# Designing a nanobody against a DUF1801 domain-containing protein

The target is a DUF1801 domain-containing protein from Flavobacteriales, and the sequence used may be one domain of it.

Target sequence: MHILHELILKIMPDAQLWFLDGKNNEGKIISNPNIGYGLLNLHYTGGKTKAFYQIGMSANTGGISLYIMGIKDKAYLAQTFARQLGKANVSGYCIHFKSLKDLNMTVLEEIIRFGSGPK

The site spans several strands and nearby loops, mixing aromatic and aliphatic side chains with polar ones. The binder, a 126-residue nanobody, meets it mainly through the CDR3 loop.

Starting binder: QVQLVESGGGLVQAGGSLRLSCAASGRIPSNYAYGWFRQAQGKEREFVATIRGPGGRTYYTNSVKGRFTISRDDATNTVYLQMNSLKPEDTAIYYCAALSPYSGPFRYFEIFYLYWGQGTQVTVSS

Structure prediction before any mutation:
């Protein structure tokens, strides 16, 4: 988490930070906390938009999830990066891995740079 | 090819019950979460309920708590939504969807669900 956080900030030094505690409207914990970086508008079915982060991450006992938001094609991350990335599960907007040691760090940097820009 | 097919929709009087089924085919891993969303005429699609993988915890939007129950049968790859005490405002097309276990923070967000069914109509008359 710490090393990944610093890498993201190196790539996105002026990014808006998000701190989501994982609670629903009733204060019930429904997910792990997550940290977000940057700002974009998500486009939902029916034309609704919502401000959200460009890149997010969370940790649990199973590892670290990295979220790359704003991608039009849900297959894009897997098709473009998964073979080169190393030991990770890539599906939709999510990259899940147990340790940074399992990853090709050059490819991970490429993913973060991709996530930080227009998509 | 992964497919989700909903069934069990129909017309029911207020106060009645329906049970929706969602048959999952193809290669959806058993640790995926499943959710139900609904879309009423002229409104945005909204989250209804989700169930995590095996032994799975359930979550509901407030308007259906105590009336709707989501469940899953992993032996048959089928997800259910038991809808009791139905109200006219429950009238909608109901969609089944599947979510990666690694997208847990986003179980309420339709855009994170990878696979979707075509929907089944539920109509509740007074």
């Amino acid at each position: 988490m710490h090393i990944l956080h610093e890498l993201i900030l190196k790539i996105m030094p002026d990014a808006q930070l998000w701190f989501l505690d994982g609670k629903n409207n009733e204060g019930k914990i429904i997910s792990n906390p997550n940290i977000g970086y940057g700002l974009l508008n998500l486009h939902y079915t029916g034309g609704k938009t919502k401000a959200f982060y460009q890149i997010g991450m969370s940790a649990n006992t199973g590892g670290i999830s990295l979220y790359i938001m704003g991608i039009k094609d849900k297959a894009y991350l897997a098709q473009t990066f998964a073979r080169q990335l190393g030991k990770a599960n890539v599906s939709g907007y999510c990259i899940h891995f147990k340790s940074l040691k399992d990853l090709n760090m050059t490819v991970l940097e490429e993913i973060i740079r991709f996530g930080s820009g227009p998509k | 090819q992964v497919q989700l097919v909903e069934s069990g929709g129909g017309l029911v009087q207020a106060g009645g019950s329906l049970r929706l089924s969602c048959a999952a085919s193809g290669r959806i891993p058993s640790n995926y979460a499943y959710g139900w969303f609904r879309q009423a005429q002229g409104k945005e699609r909204e989250f209804v309920a989700t169930i995590r993988g095996p032994g799975g915890r359930t979550y509901y939007t407030n308007s259906v708590k105590g009336r709707f129950t989501i469940s899953r049968d992993d032996a048959t790859n089928t997800v259910y939504l038991q809808m009791n005490s139905l109200k006219p405002e429950d009238t909608a097309i109901y969609y089944c969807a599947a979510l990666s276990p690694y997208s847990g923070p986003f179980r309420y967000f339709e855009i994170f669900y990878l696979y979707w069914g075509q929907g089944t109509q539920v109509t509740v008359s007074s």

Numbering is sequential along each chain and follows no antibody scheme. All structures and binding effects here are computed, not measured. Each candidate mutates the current lead, initially the starting binder, and is compared with it.

1. The predicted binding call for P105Q is a gain. The binder's proline rests against target S31 and Y67, but its ring cannot hydrogen-bond. Glutamine lies against target N32 and hydrogen-bonds to that residue's backbone and to target S58 and Y67, so it probably suits this polar patch better. This candidate becomes the current lead.

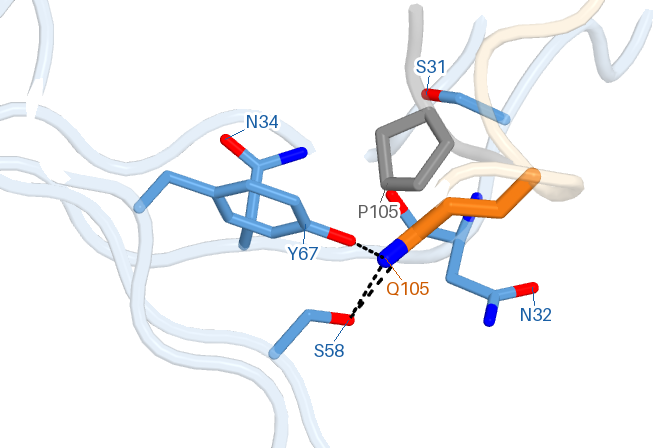
P105Q, with the old side chain in gray, the new one in orange, and target S31, N32, N34, S58 and Y67 in blue. Throughout, dashed lines are the polar contacts of just the one model drawn; the text follows the consensus of the predictions, so the two can differ.

2. When introduced into this binder, Y113L is predicted to impair binding severely. Binder Y113 has a backbone hydrogen bond with target K74, whereas the mutant cannot be placed reliably on the target. Leucine could make the same backbone bond, so the tyrosine ring may matter for loop shape. The mutation is dropped.

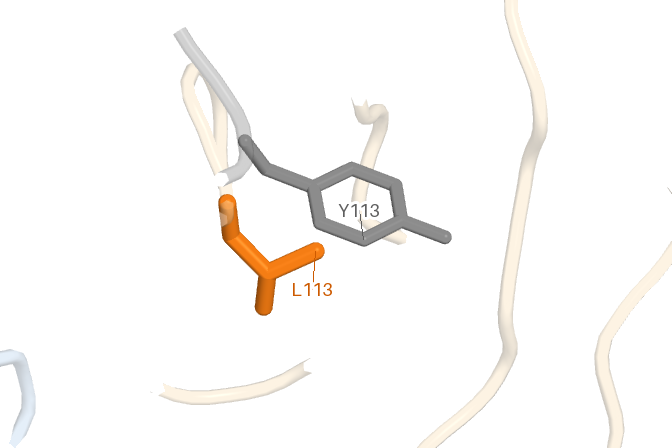
Close-up of Y113L on the binder.

3. The predicted effect of Y102F/E110D is that binding gets weaker. Phenylalanine stays against target N89 and H96 and makes backbone hydrogen bonds with target S65 and Y67, but loses tyrosine's bond to N89. The shorter aspartate only grazes target Y44, which glutamate lies against. Either loss could be responsible, and neither mutation is kept.

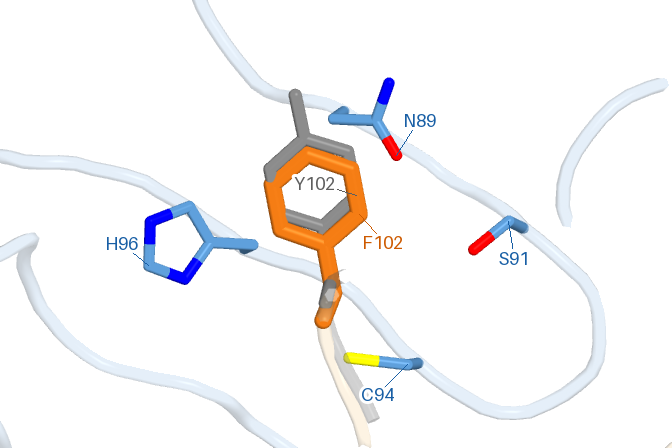
Y102F with target N89, S91, C94 and H96.

4. The Y108R variant's affinity is estimated to be close to that of the current lead. Tyrosine sits against target I30, which arginine hardly reaches, while binder Q105 gains a hydrogen bond to target N34. These changes may offset each other, or both may matter little. The lead stands.

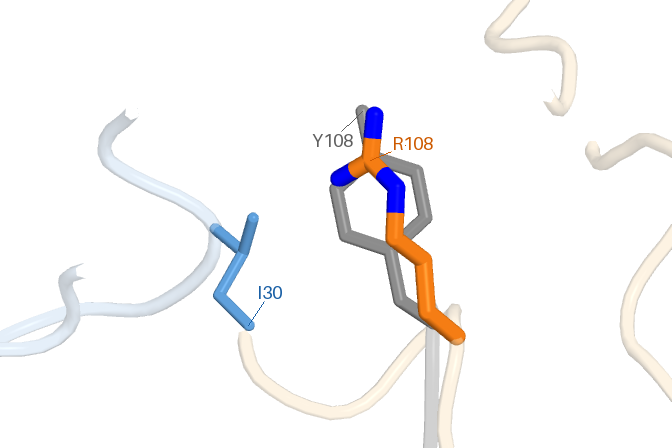
Y108R with target I30.

5. F106L/L114H on the binder sends predicted binding sharply down. In the lead, binder F106 contacts target S31 and Y67, and binder L114 contacts target G92. The candidate has no dependable bound structure, so we cannot tell whether removing the phenyl ring or adding a polar histidine matters more. Both are discarded.

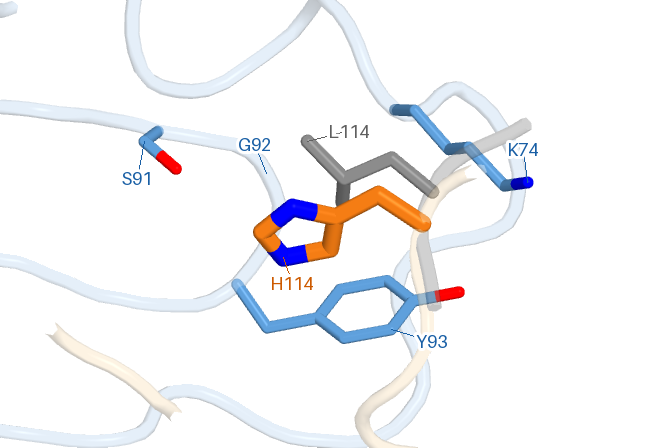
L114H with target K74, S91, G92 and Y93.

6. Carrying Y113W/L114K, the binder is expected to attach far less firmly. The original residues provide a backbone bond with target K74 and packing against target G92, and no trustworthy placement emerges for the mutant. Tryptophan's bulk or a positive charge near target K74 could be the cause. The lead is unchanged.

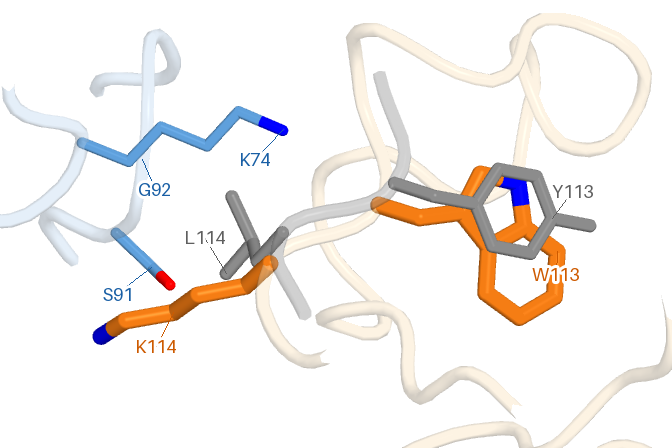
Y113W/L114K with target K74, S91 and G92.

7. The computed binding call for S100D/Y102I is a gain. Aspartate trades serine's hydrogen bond to target S91 for packing. Isoleucine gives up the hydrogen bond to target N89 but still touches N89 and H96, and adds target V90, S91 and C94. Binder L114 leaves target G92. A compact, branched side chain plausibly fits this strand surface better, although the two mutations share the credit. Both join P105Q in the current lead.

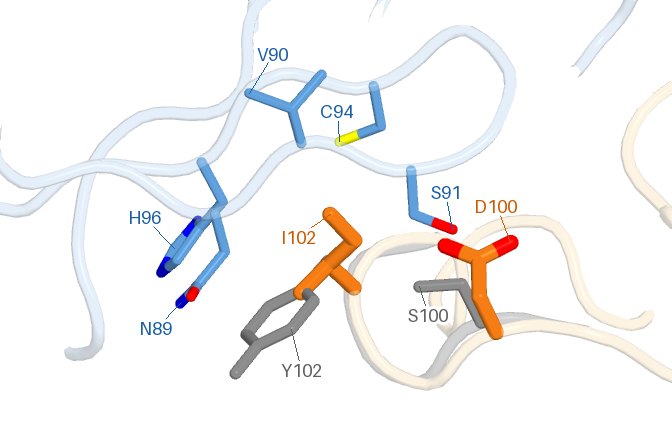
S100D/Y102I with target N89, V90, S91, C94 and H96.

8. Introducing I111V/F112M impairs modelled binding. Valine keeps isoleucine's contacts with target L42 and Y44 and adds F52. Methionine keeps target M69 but exchanges Y93 for F52, Y53 and Y67. Binder positions 111 and 113 both lose their backbone bonds with target K74, which may outweigh the new contacts. The pair is set aside.

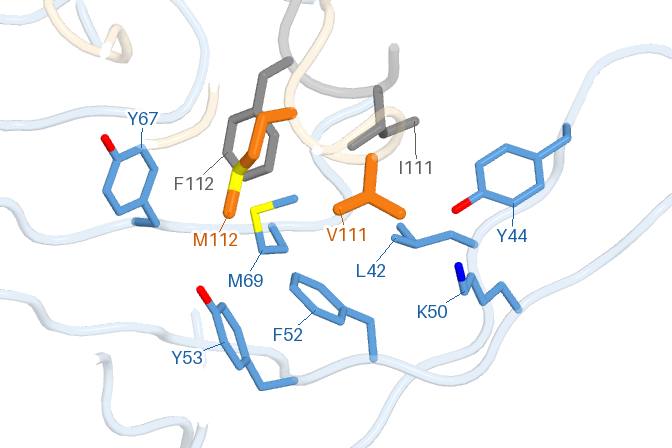
I111V/F112M with target L42, Y44, F52, Y53, Y67 and M69.

9. The predicted effect of D100S/L114A is that binding gets much weaker. In the lead, binder D100 rests on target S91 and binder L114 on target K74. The smaller replacements scarcely reach these partners, and a new hydrogen bond from binder Y32 to target S91 apparently does not compensate. Neither mutation goes forward.

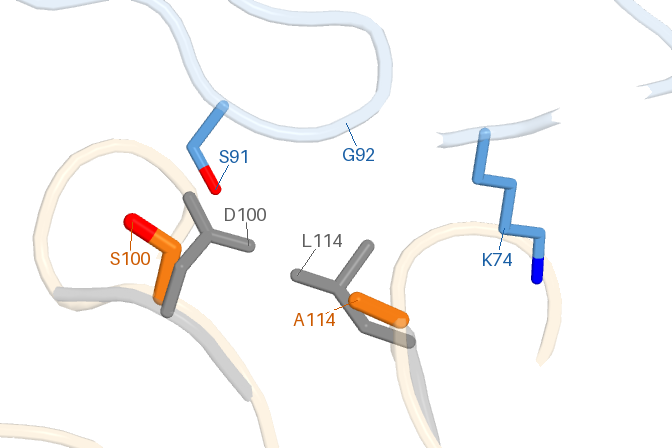
D100S/L114A with target K74, S91 and G92.

10. The I102Y/F112M variant's affinity is estimated to be lower than the current lead's. Tyrosine hydrogen-bonds with target N89 and, through a backbone bond, Y67, but lacks isoleucine's contacts with V90 and S91. Methionine retains target M69 and Y93 and adds Y67, while the bond between binder Y113 and target K74 disappears. Either loss may contribute, and the lead stays.

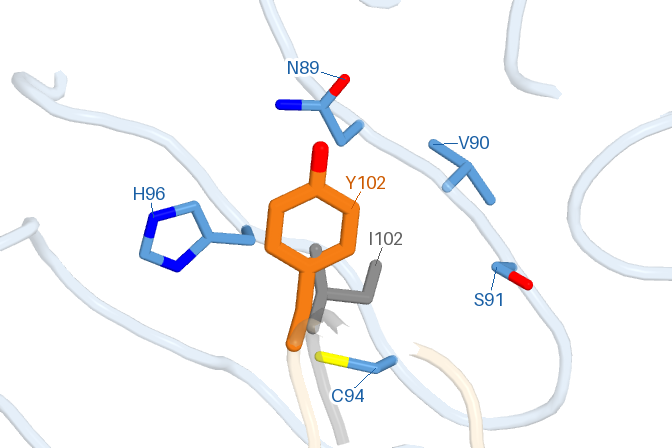
I102Y with target N89, V90, S91, C94 and H96.

11. With R52S/I102Y on the binder, predicted binding is far down against the current lead. Tyrosine again makes its polar bonds but loses target V90, S91 and C94. Binder position 52, in CDR2, has no stable target contact before or after, so any effect there is presumably indirect. The candidate is dropped.

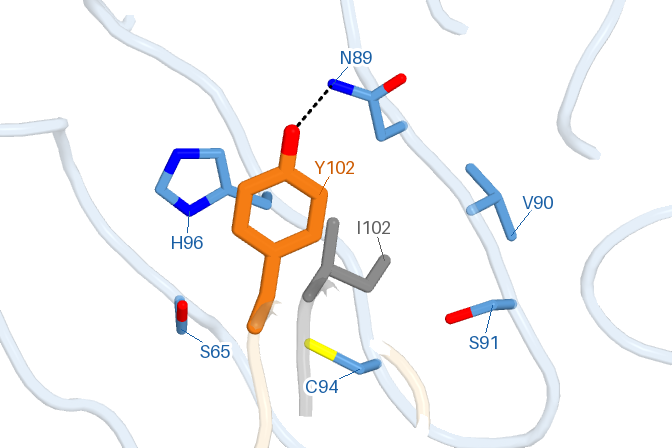
I102Y with target S65, N89, V90, S91, C94 and H96.

12. Carrying E110W/I111L, the binder is predicted to hold on much less firmly. Tryptophan keeps glutamate's contact with target Y44 and adds K50, while leucine moves from target L42 and Y44 to K50 and F52. Both backbone bonds with target K74 vanish, and binder F112 leaves target Y93. This stretch of the loop seems displaced, perhaps by the large indole ring. Neither mutation is retained.

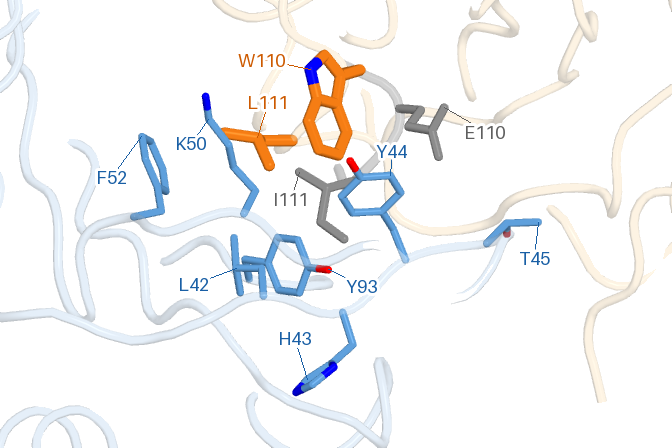
E110W/I111L with target L42, Y44, K50, F52 and Y93.

13. The predicted call for Q105A/I111L is a loss. Alanine still touches target N32 but cannot make glutamine's hydrogen bonds to target N32, S58 and Y67. Here leucine preserves isoleucine's contacts, which points to Q105A as the likelier cause without isolating it. The lead is kept.

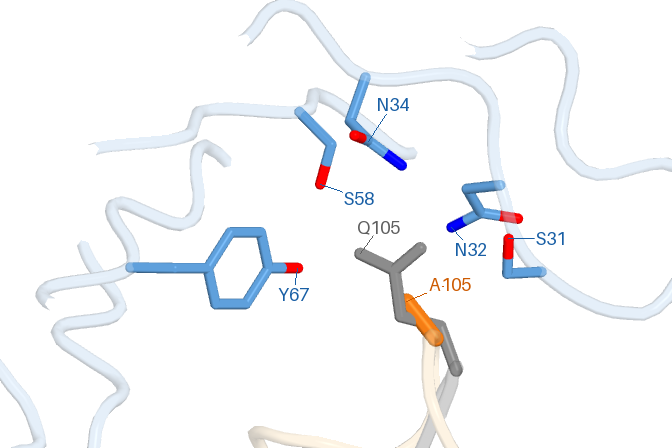
Q105A with target S31, N32, N34, S58 and Y67.

14. Introduced alone, I102F greatly impairs computed binding. The ring touches target N89 and H96, and a backbone bond forms with target Y67, but packing on V90, S91 and C94 is gone. Binder Y113 also loses its bond with target K74. This suggests that shape matters at position 102 beyond hydrophobicity, and isoleucine stays.

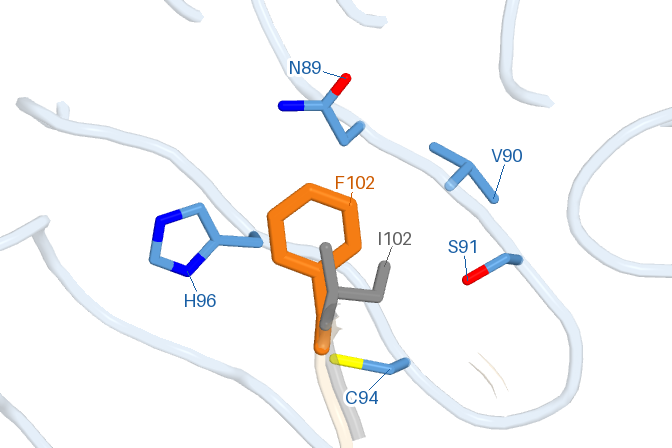
I102F with target N89, V90, S91, C94 and H96.

15. The expected effect of D100E/F106Y is that binding gets far weaker. Binder D100 sits against target S91, and binder F106 against target S31 and Y67. Adding just a methylene and a hydroxyl leaves no reliable model of the complex. One or both positions may have little spare room, but there are no contacts to confirm it. The pair is rejected.

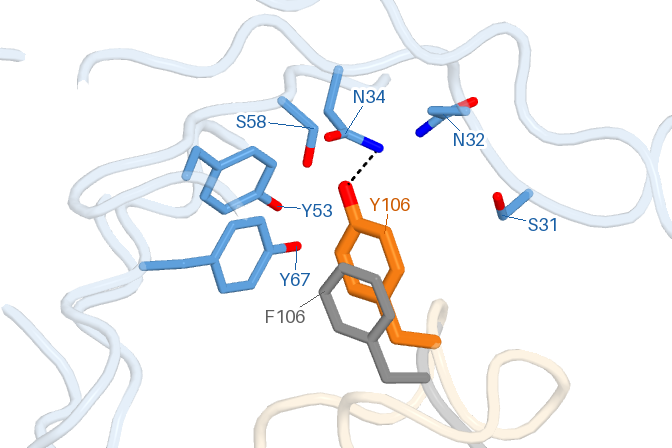
F106Y with target S31, N32, N34, Y53, S58 and Y67.

16. The S103I/Y108L variant's affinity is estimated to be far below the current lead's. Serine only brushes target S91 and C94, whereas isoleucine presses against C94, and neighbouring binder I102 loses target V90. Leucine keeps tyrosine's contact with target I30. Crowding near binder I102 is possible, but these modest shifts do not explain so large a drop. The lead holds.

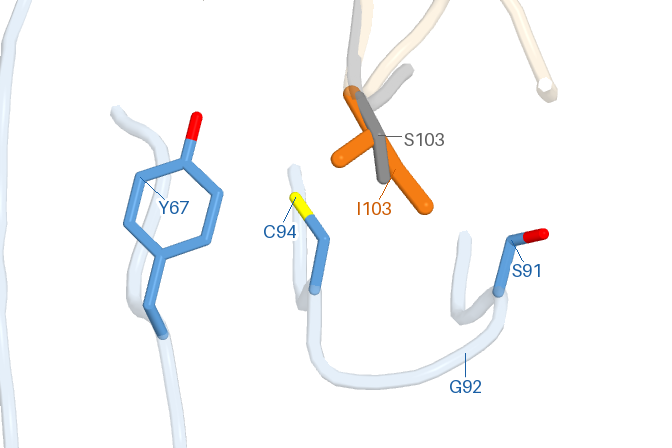
S103I with target Y67, S91, G92 and C94.

17. F112M on the binder brings predicted binding down. Methionine keeps target M69 but swaps Y93 for Y67, and binder Y113 again loses its bond with target K74. That bond is missing in every F112M candidate, so the rigid phenyl ring may help position the adjacent backbone. Phenylalanine is retained.

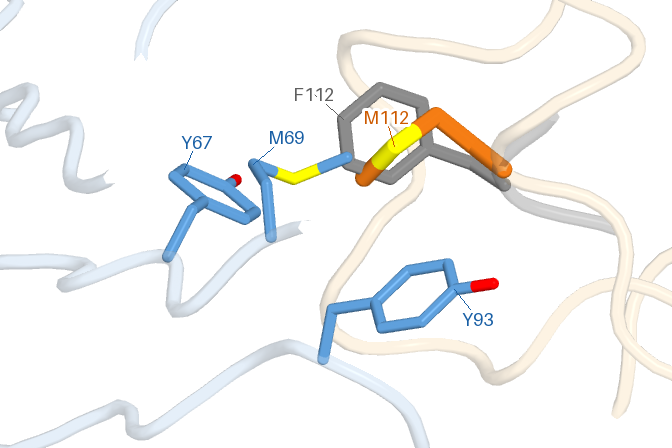
F112M with target Y67, M69 and Y93.

The best design overall is candidate 7, carrying S100D/Y102I/P105Q. Its predicted binding is far better than the starting binder's, and its interface is modelled with moderate confidence.

Final binder: QVQLVESGGGLVQAGGSLRLSCAASGRIPSNYAYGWFRQAQGKEREFVATIRGPGGRTYYTNSVKGRFTISRDDATNTVYLQMNSLKPEDTAIYYCAALDPISGQFRYFEIFYLYWGQGTQVTVSS

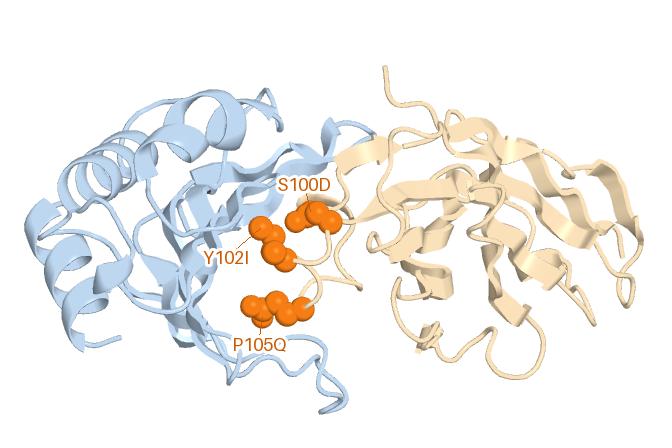
The whole final complex, with the target in pale blue, the binder in pale orange and the side chains that differ from the start as orange spheres.

Against this target, the predictions favor an interface carried by CDR3. The clearest preferences, each backed by a single mutation, are glutamine at binder position 105 to hydrogen-bond with target N32, S58 and Y67, branched isoleucine at 102 against target V90, S91 and C94, phenylalanine at 112 against target M69 and Y93, and tyrosine at 113. Paired mutations give less direct support for keeping binder D100, F106, E110, I111 and L114, while position 108 tolerates arginine.

The predictions disfavor an aromatic ring at binder position 102, methionine at 112, leucine at 113 and, less certainly, added bulk at 103 or 110. Above all, they favor preserving the backbone bonds between binder positions 111 and 113 and target K74, since candidates that lose them fare worse even when they gain contacts elsewhere.